# Nanobody substitutions against a Gemmataceae TNase-like protein

The target is a TNase-like domain-containing protein from Gemmataceae.

Target sequence: MIPLLYVFALCTAIDGDTLRCGDERVRLARIDSVERGQPGFQEAKDAMRLMIEGKEVRCYVRKREKYGRLLGECGTAETPSLSDAMLDRGLAEPYRGKP

Starting nanobody, numbered sequentially along the chain: DVQLVESGGGLVQAGGSLRLSCAASGFTFGSYAMYWGRQAPGKGREWVSGINSNGDNTAYASSVKGRFTISRDNAKNTLYLQMNNLKPEDTALYYCVKVVLTFDDDGNIVAEKEYWGQGTQVTVSS

In silico complex, binder last:
Amino acid sequence: MIPLLYVFALCTAIDGDTLRCGDERVRLARIDSVERGQPGFQEAKDAMRLMIEGKEVRCYVRKREKYGRLLGECGTAETPSLSDAMLDRGLAEPYRGKP
Amino acid sequence: DVQLVESGGGLVQAGGSLRLSCAASGFTFGSYAMYWGRQAPGKGREWVSGINSNGDNTAYASSVKGRFTISRDNAKNTLYLQMNNLKPEDTALYYCVKVVLTFDDDGNIVAEKEYWGQGTQVTVSS
Repeated sequence: MIPLLYVFALCTAIDGDTLRCGDERVRLARIDSVERGQPGFQEAKDAMRLMIEGKEVRCYVRKREKYGRLLGECGTAETPSLSDAMLDRGLAEPYRGKP
Repeated sequence: DVQLVESGGGLVQAGGSLRLSCAASGFTFGSYAMYWGRQAPGKGREWVSGINSNGDNTAYASSVKGRFTISRDNAKNTLYLQMNNLKPEDTALYYCVKVVLTFDDDGNIVAEKEYWGQGTQVTVSS
């Protein structure tokens, strides 16, 4: 499946693996970050926010999930892979399910 | 050789409409997602819209959503952009874009190469 590029001017972090970009939510398919209520949740969310805040975010989206969330991989000019950055920082684990 | 030739630009008053076309050759058009980009005077290139290979999924920049419609005719190797309710801020050189992705064995994107046409000028007067 060939992914479709989305480019967003304004994104915020919902958590360490999910972004809100305008009307869209984008889930980073390769990683699984800590859930709300677990140790490290705010650290992961803050790390994501700092990487994307005020920057153009480019996402290659392979599908829209049943309830409208986009599933893909995203980056910025400074951080070409947000998933790799979160993994390298120890703020997420590789996603173990089927993407 | 990949060739992307845009046409249909022009001078139009605010509120007007234009339809851009991109004639593609040198590759199997129906196998690739295609995009429109633009560049306003003195600014960087801006992504505008994208469409997947079979045409059933489209994406738009928030600034053009609801006003612009991307489409393709794979039998004619042609990409289109219908632009309605044009605004002065839509003034730009509009480009047809092909993006080629390279994947590793795990399915991760490890490289991308962009092919841009020569562009067609759209000028929207206030």

Every structure here was computed, and every binding outcome was inferred from those predictions without any measurement.

## CDR1 and CDR3 against the target's strands

The first candidate, S53N with E112F, was predicted to be severely damaging compared with the parent (the best design so far, here the starting nanobody). Binder S53 had no consistent contact, but E112 in CDR3 had formed a salt bridge with target R58 while hydrogen bonding to and lying against target Y60. Phenylalanine can make neither polar interaction, a plausible cause, though the variant gave no reliable complex to inspect.

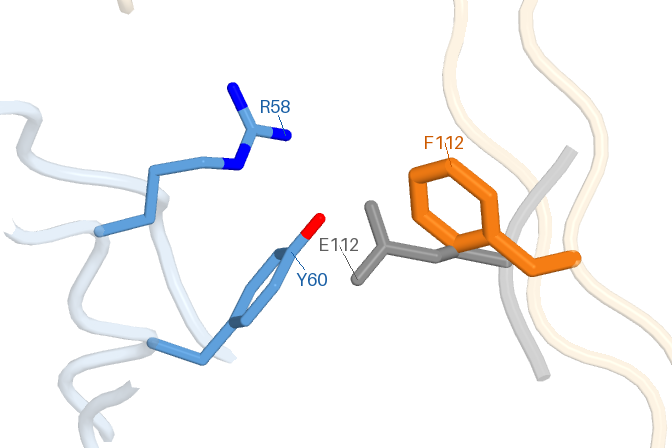
E112F overlaid on the parent's pose near target R58 and Y60, with the old side chain gray, the new one orange and target residues blue. Throughout, dashed lines are the polar contacts of just the one model drawn; some don't hold up in repeat predictions, and the text doesn't count them.

With Y35H alone, computed binding fell sharply. This CDR1 tyrosine had rested against target L4 and L5 and hydrogen bonded to the L5 backbone. The shorter, more polar histidine probably could not both cover the leucines and reach that backbone.

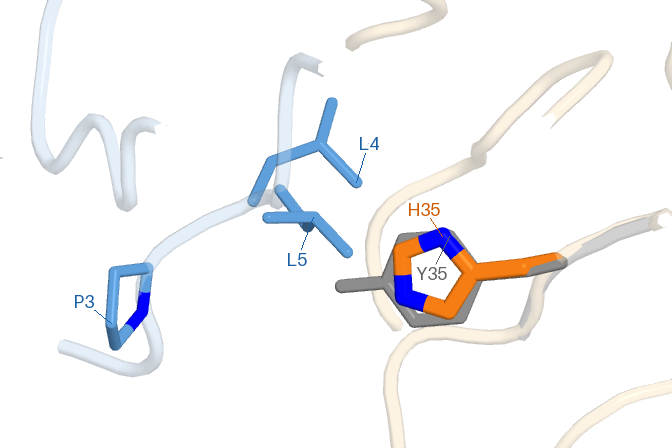
Y35H overlaid on the parent's pose beside target P3, L4 and L5.

Y35V, L101W and E112Y together came out far behind in the prediction. Valine removed the hydroxyl at 35, tyrosine removed the charge facing target R58, and a bulky tryptophan replaced the CDR3 leucine that had sat against target P3 and Y60. Any of these could have mattered.

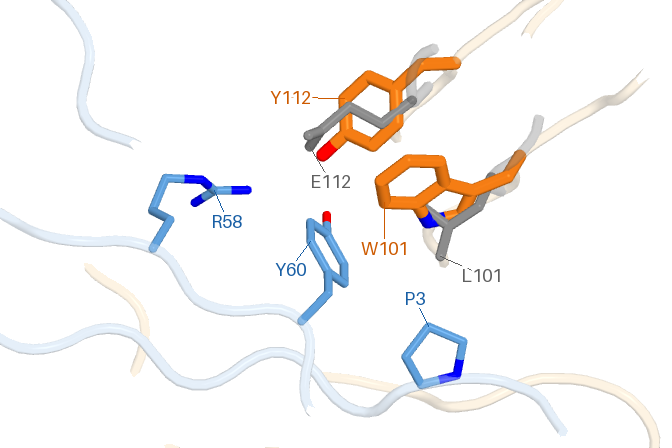
L101W and E112Y overlaid on the parent's pose with target P3, R58 and Y60.

The combination of L101N, F103V and E112D was predicted to be strongly deleterious. Binder L101 and F103 had both covered target P3, and their replacements offered less nonpolar surface. Aspartate kept the charge at 112 but shortened its reach toward target R58 and Y60.

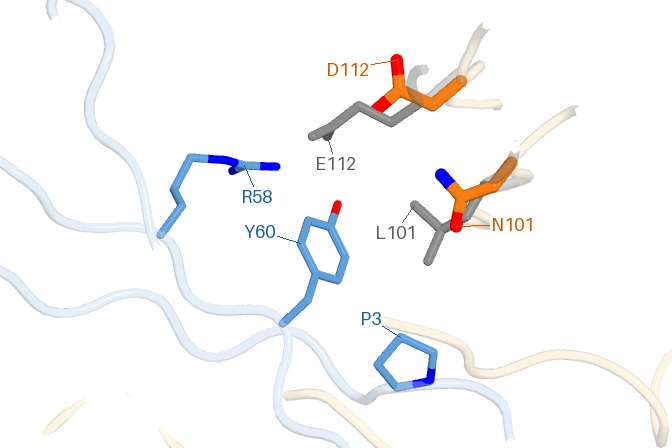
L101N and E112D overlaid on the parent's pose with target P3, R58 and Y60.

For N52G, L101F and F103Y, computed binding dropped steeply. Binder N52 had only grazed target L4, while the other substitutions added bulk beside target P3. Crowding was possible, but no dependable pose emerged to confirm it.

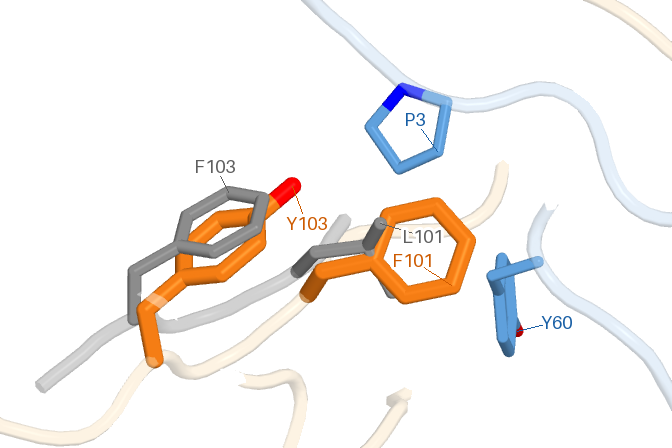
L101F and F103Y overlaid on the parent's pose near target P3 and Y60.

A33S with L101Y was predicted to be very damaging. Binder A33 had had little contact with target L4, so suspicion fell more on the large ring introduced beside target P3 and Y60, although the two effects were not separated.

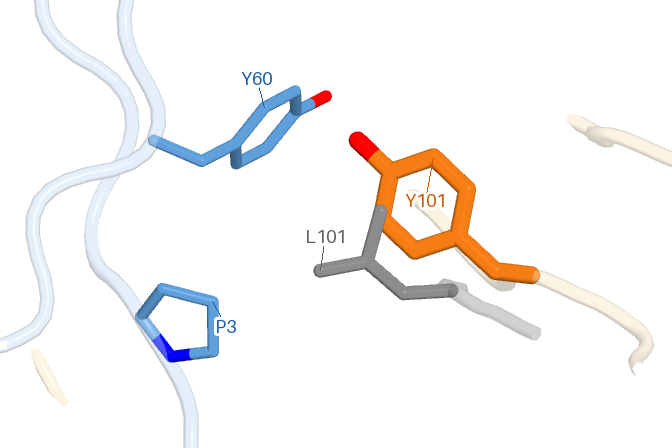
L101Y overlaid on the parent's pose near target P3 and Y60.

## The CDR2 edge and the CDR3 loop

A59S came out behind in the prediction. The serine in CDR2 kept alanine's contact with target Y6 and added a hydrogen bond to the target L5 backbone. The contacts did not explain the loss, though taking a hydroxyl out of water can cost more than its new bond repays.

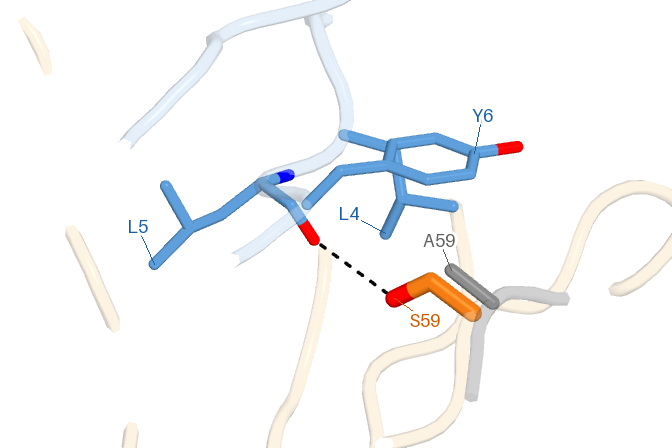
A59S with target L4, L5 and Y6.

L101Q by itself was predicted to be highly deleterious, which showed that this position alone could upset the modelled complex. A flexible polar amide was presumably a poor substitute for leucine against the rings of target P3 and Y60.

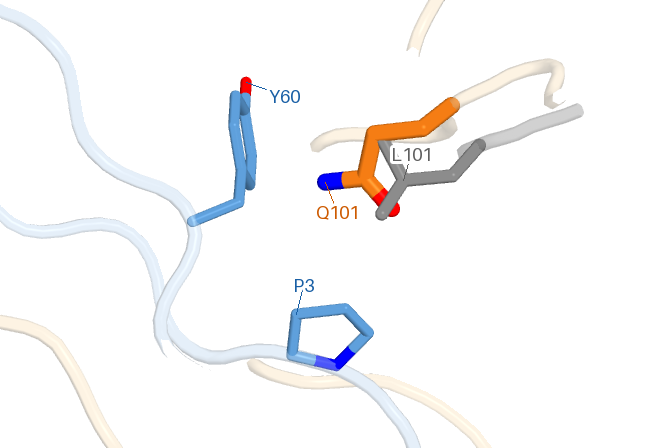
L101Q with target P3 and Y60.

Pairing E112F with K113F sent computed binding far down. Binder K113 had no regular partner on the target. E112F had now appeared in two badly affected candidates with different companions, strengthening the inference that the glutamate's bonds to target R58 and Y60 mattered.

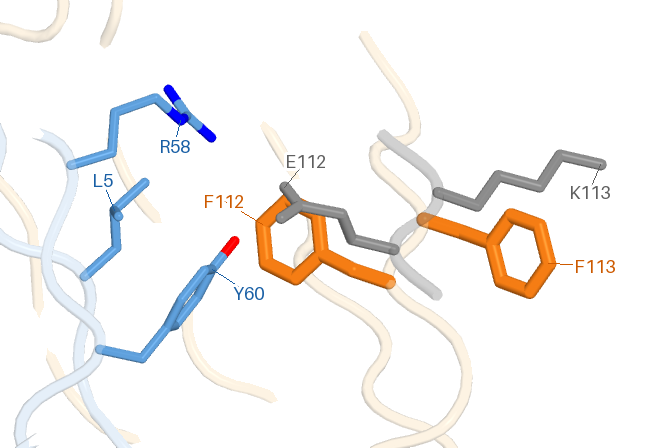
E112F and K113F overlaid on the parent's pose with target L5, R58 and Y60.

L101P was predicted to be advantageous and became the new parent. Proline stayed against target Y60 but gave up leucine's contact with P3, and binder framework K65 gained a salt bridge to target E24. A compact nonpolar ring that restricts the backbone may have steadied CDR3, which would fit the poor results of candidates with bulky or polar residues here.

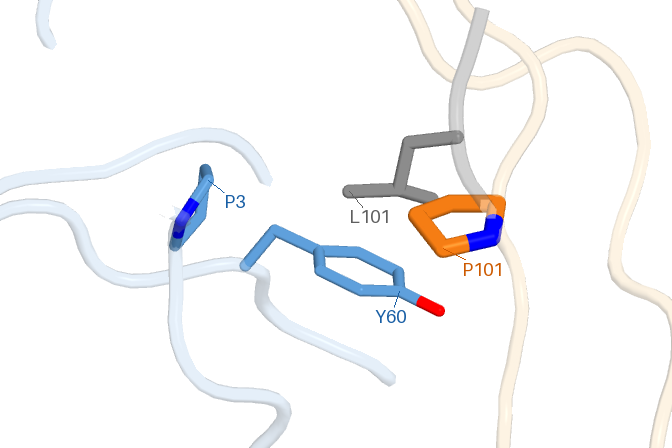
L101P with target P3 and Y60.

D106E, I109R and E114Q left the next candidate far behind in the prediction. Binder D106 had just brushed target R30, I109 had leaned on Y60, and E114 had made another salt bridge to R58. Removing an acid and adding an arginine may have made CDR3 less welcoming to this arginine-bearing surface.

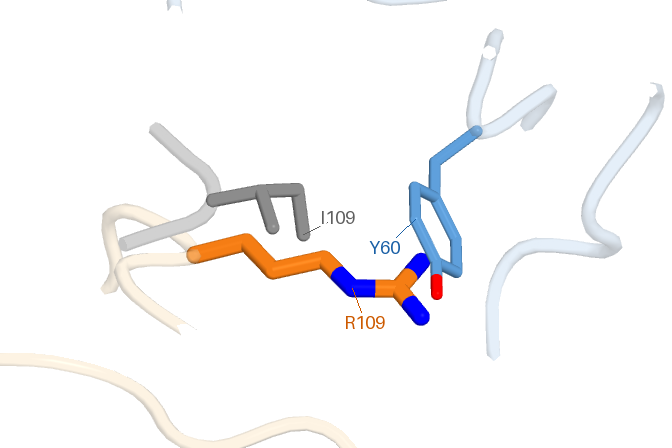
I109R overlaid on the parent's pose beside target Y60.

Computed binding went down heavily with Y35I and N108R. Isoleucine could not reproduce tyrosine's hydrogen bond to the target L5 backbone, and arginine replaced an asparagine that had hydrogen bonded to target R30, S81 and D84. Given the Y35H result, losing the tyrosine may have been enough.

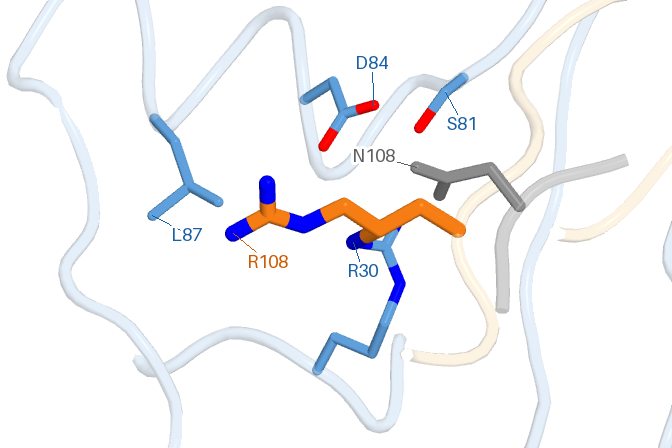
N108R with target R30, S81, D84 and L87.

P101I with E112F was predicted to be severely deleterious. It removed both the proline against target Y60 and the glutamate bonded to R58 and Y60. Since E112F was already suspect, this said little about isoleucine at 101.

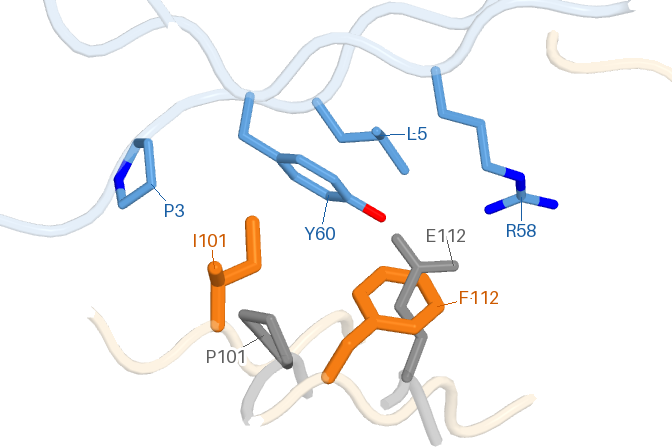
E112F and P101I with target P3, L5, R58 and Y60.

## CDR2 and the rim of the interface

I51H, N57M and N108K were together predicted to be beneficial, and all three passed into the parent. Binder position 51 remained only marginally in contact with target L4. Where N57 had skimmed target L4 and Y6, the longer nonpolar methionine settled against Y6, V61 and K63. K108 exchanged asparagine's hydrogen bonds for packing and a salt bridge with D84, on a target helix. Either gain could have driven the improvement.

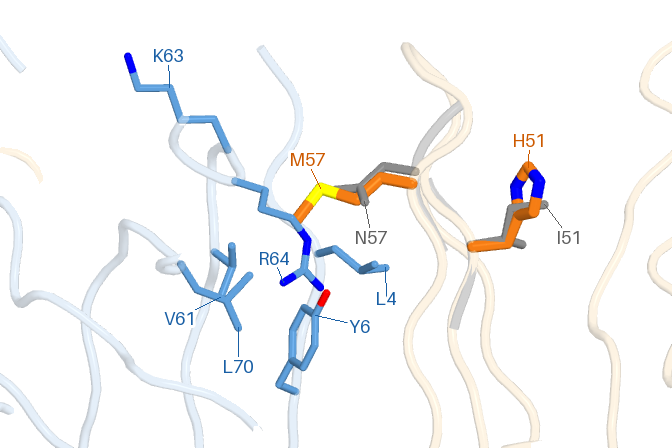
N57M and I51H with target L4, Y6, V61, K63, R64 and L70.

With T58F and V99D, computed binding went down. Binder position 58 kept its hydrogen bond to target Y6, which used the backbone and so needed no particular side chain. Aspartate at 99 largely lost valine's packing on target L5 and Y60, and a charge probably suited that nonpolar patch badly. Elsewhere, binder W47 and D106 lost hydrogen bonds to target L5 and R30 respectively, and K108 lost its packing on D84.

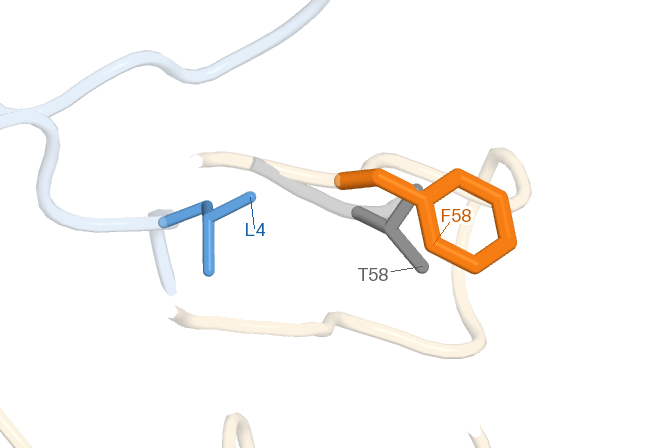
T58F beside target L4.

S53G with N54D came out ahead in the prediction and was carried forward. Binder S53 had been at the edge of target I2 and N54 had rested on it, yet neither replacement held a steady contact. Binder M57 shifted from target Y6 toward R64. The contacts gave no clear reason for the gain, though glycine and aspartate both suit turns and may have eased the shape of CDR2.

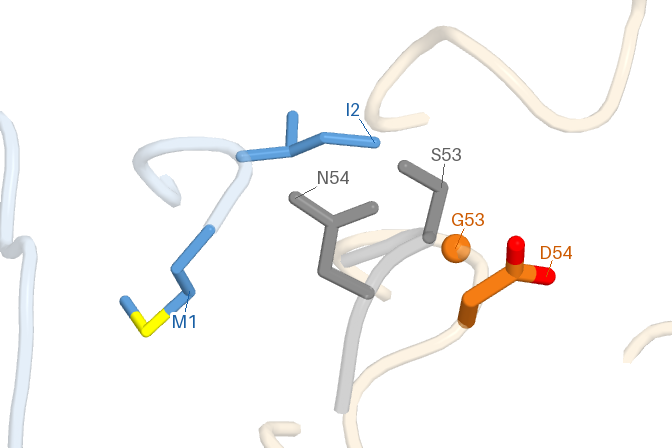
N54D and S53G near target M1 and I2.

## In and around the CDR3 contacts

V99L with F103Y was predicted to be tolerated, with no clear gain, so the parent stayed. Like the valine in this parent, leucine touched target L5 and Y60 only lightly. Tyrosine at 103 kept the contact with target P3 but not Y60, and binder E114 lost its salt bridge to R58. That bridge thus appeared dispensable here.

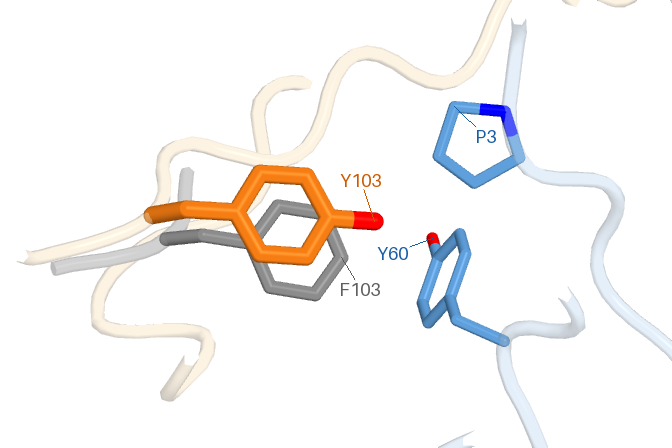
F103Y with target P3 and Y60.

V100T and K113E were predicted to be neutral and were not kept. Neither binder position engaged the target consistently before or after, which probably explained why even a charge reversal made little difference.

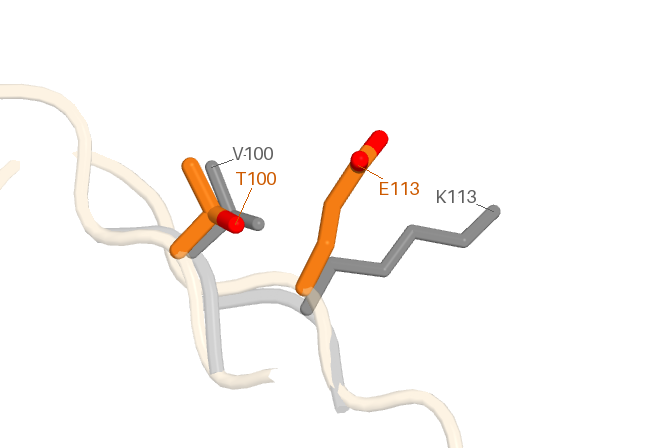
V100T and K113E, with no target residue close enough to be drawn.

## The whole interface

The best design carried I51H, S53G, N54D, N57M, L101P and N108K. It came out far ahead of the starting nanobody in the prediction, with a confidently modelled interface.

Final sequence: DVQLVESGGGLVQAGGSLRLSCAASGFTFGSYAMYWGRQAPGKGREWVSGHNGDGDMTAYASSVKGRFTISRDNAKNTLYLQMNNLKPEDTALYYCVKVVPTFDDDGKIVAEKEYWGQGTQVTVSS

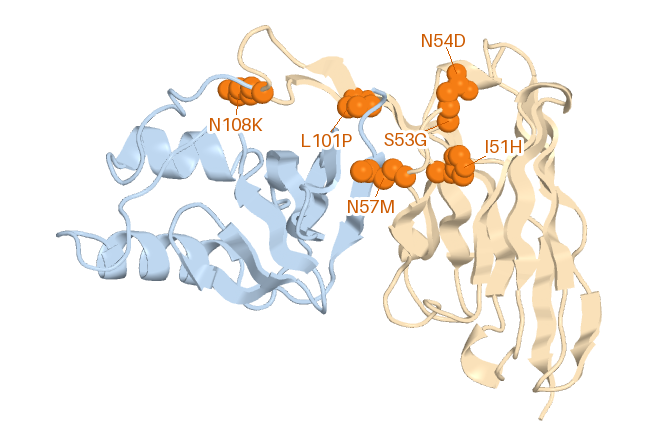
The final complex, with the target pale blue, the binder pale orange and side chains that differ from the start as orange spheres.

The predictions favored covering the target's nonpolar L4 to V7 strand while satisfying its backbone. Binder Y35 and W47 did both with large aromatic side chains that hydrogen bonded to L5. Alanine at binder 59 was preferred to serine, and the backbone of 58 bonded to target Y6. The long, nonpolar M57 extended coverage to target V61, K63 and R64, behind a CDR2 turn containing G53 and D54.

Around target Y60, the favored CDR3 had a compact proline at 101, an aromatic at 103 that also covered P3, and a hydrophobic I109. Glutamate at 112 served both target R58 and Y60, with E114 apparently secondary. At the rim, binder K108 and K65 paired with target D84 and E24.

The predictions argued against replacing binder Y35 or putting glutamine at 101. With less certainty, because those substitutions came in groups, they also disfavored replacing E112, placing large aromatics at 101, and introducing charges at 99 or 109.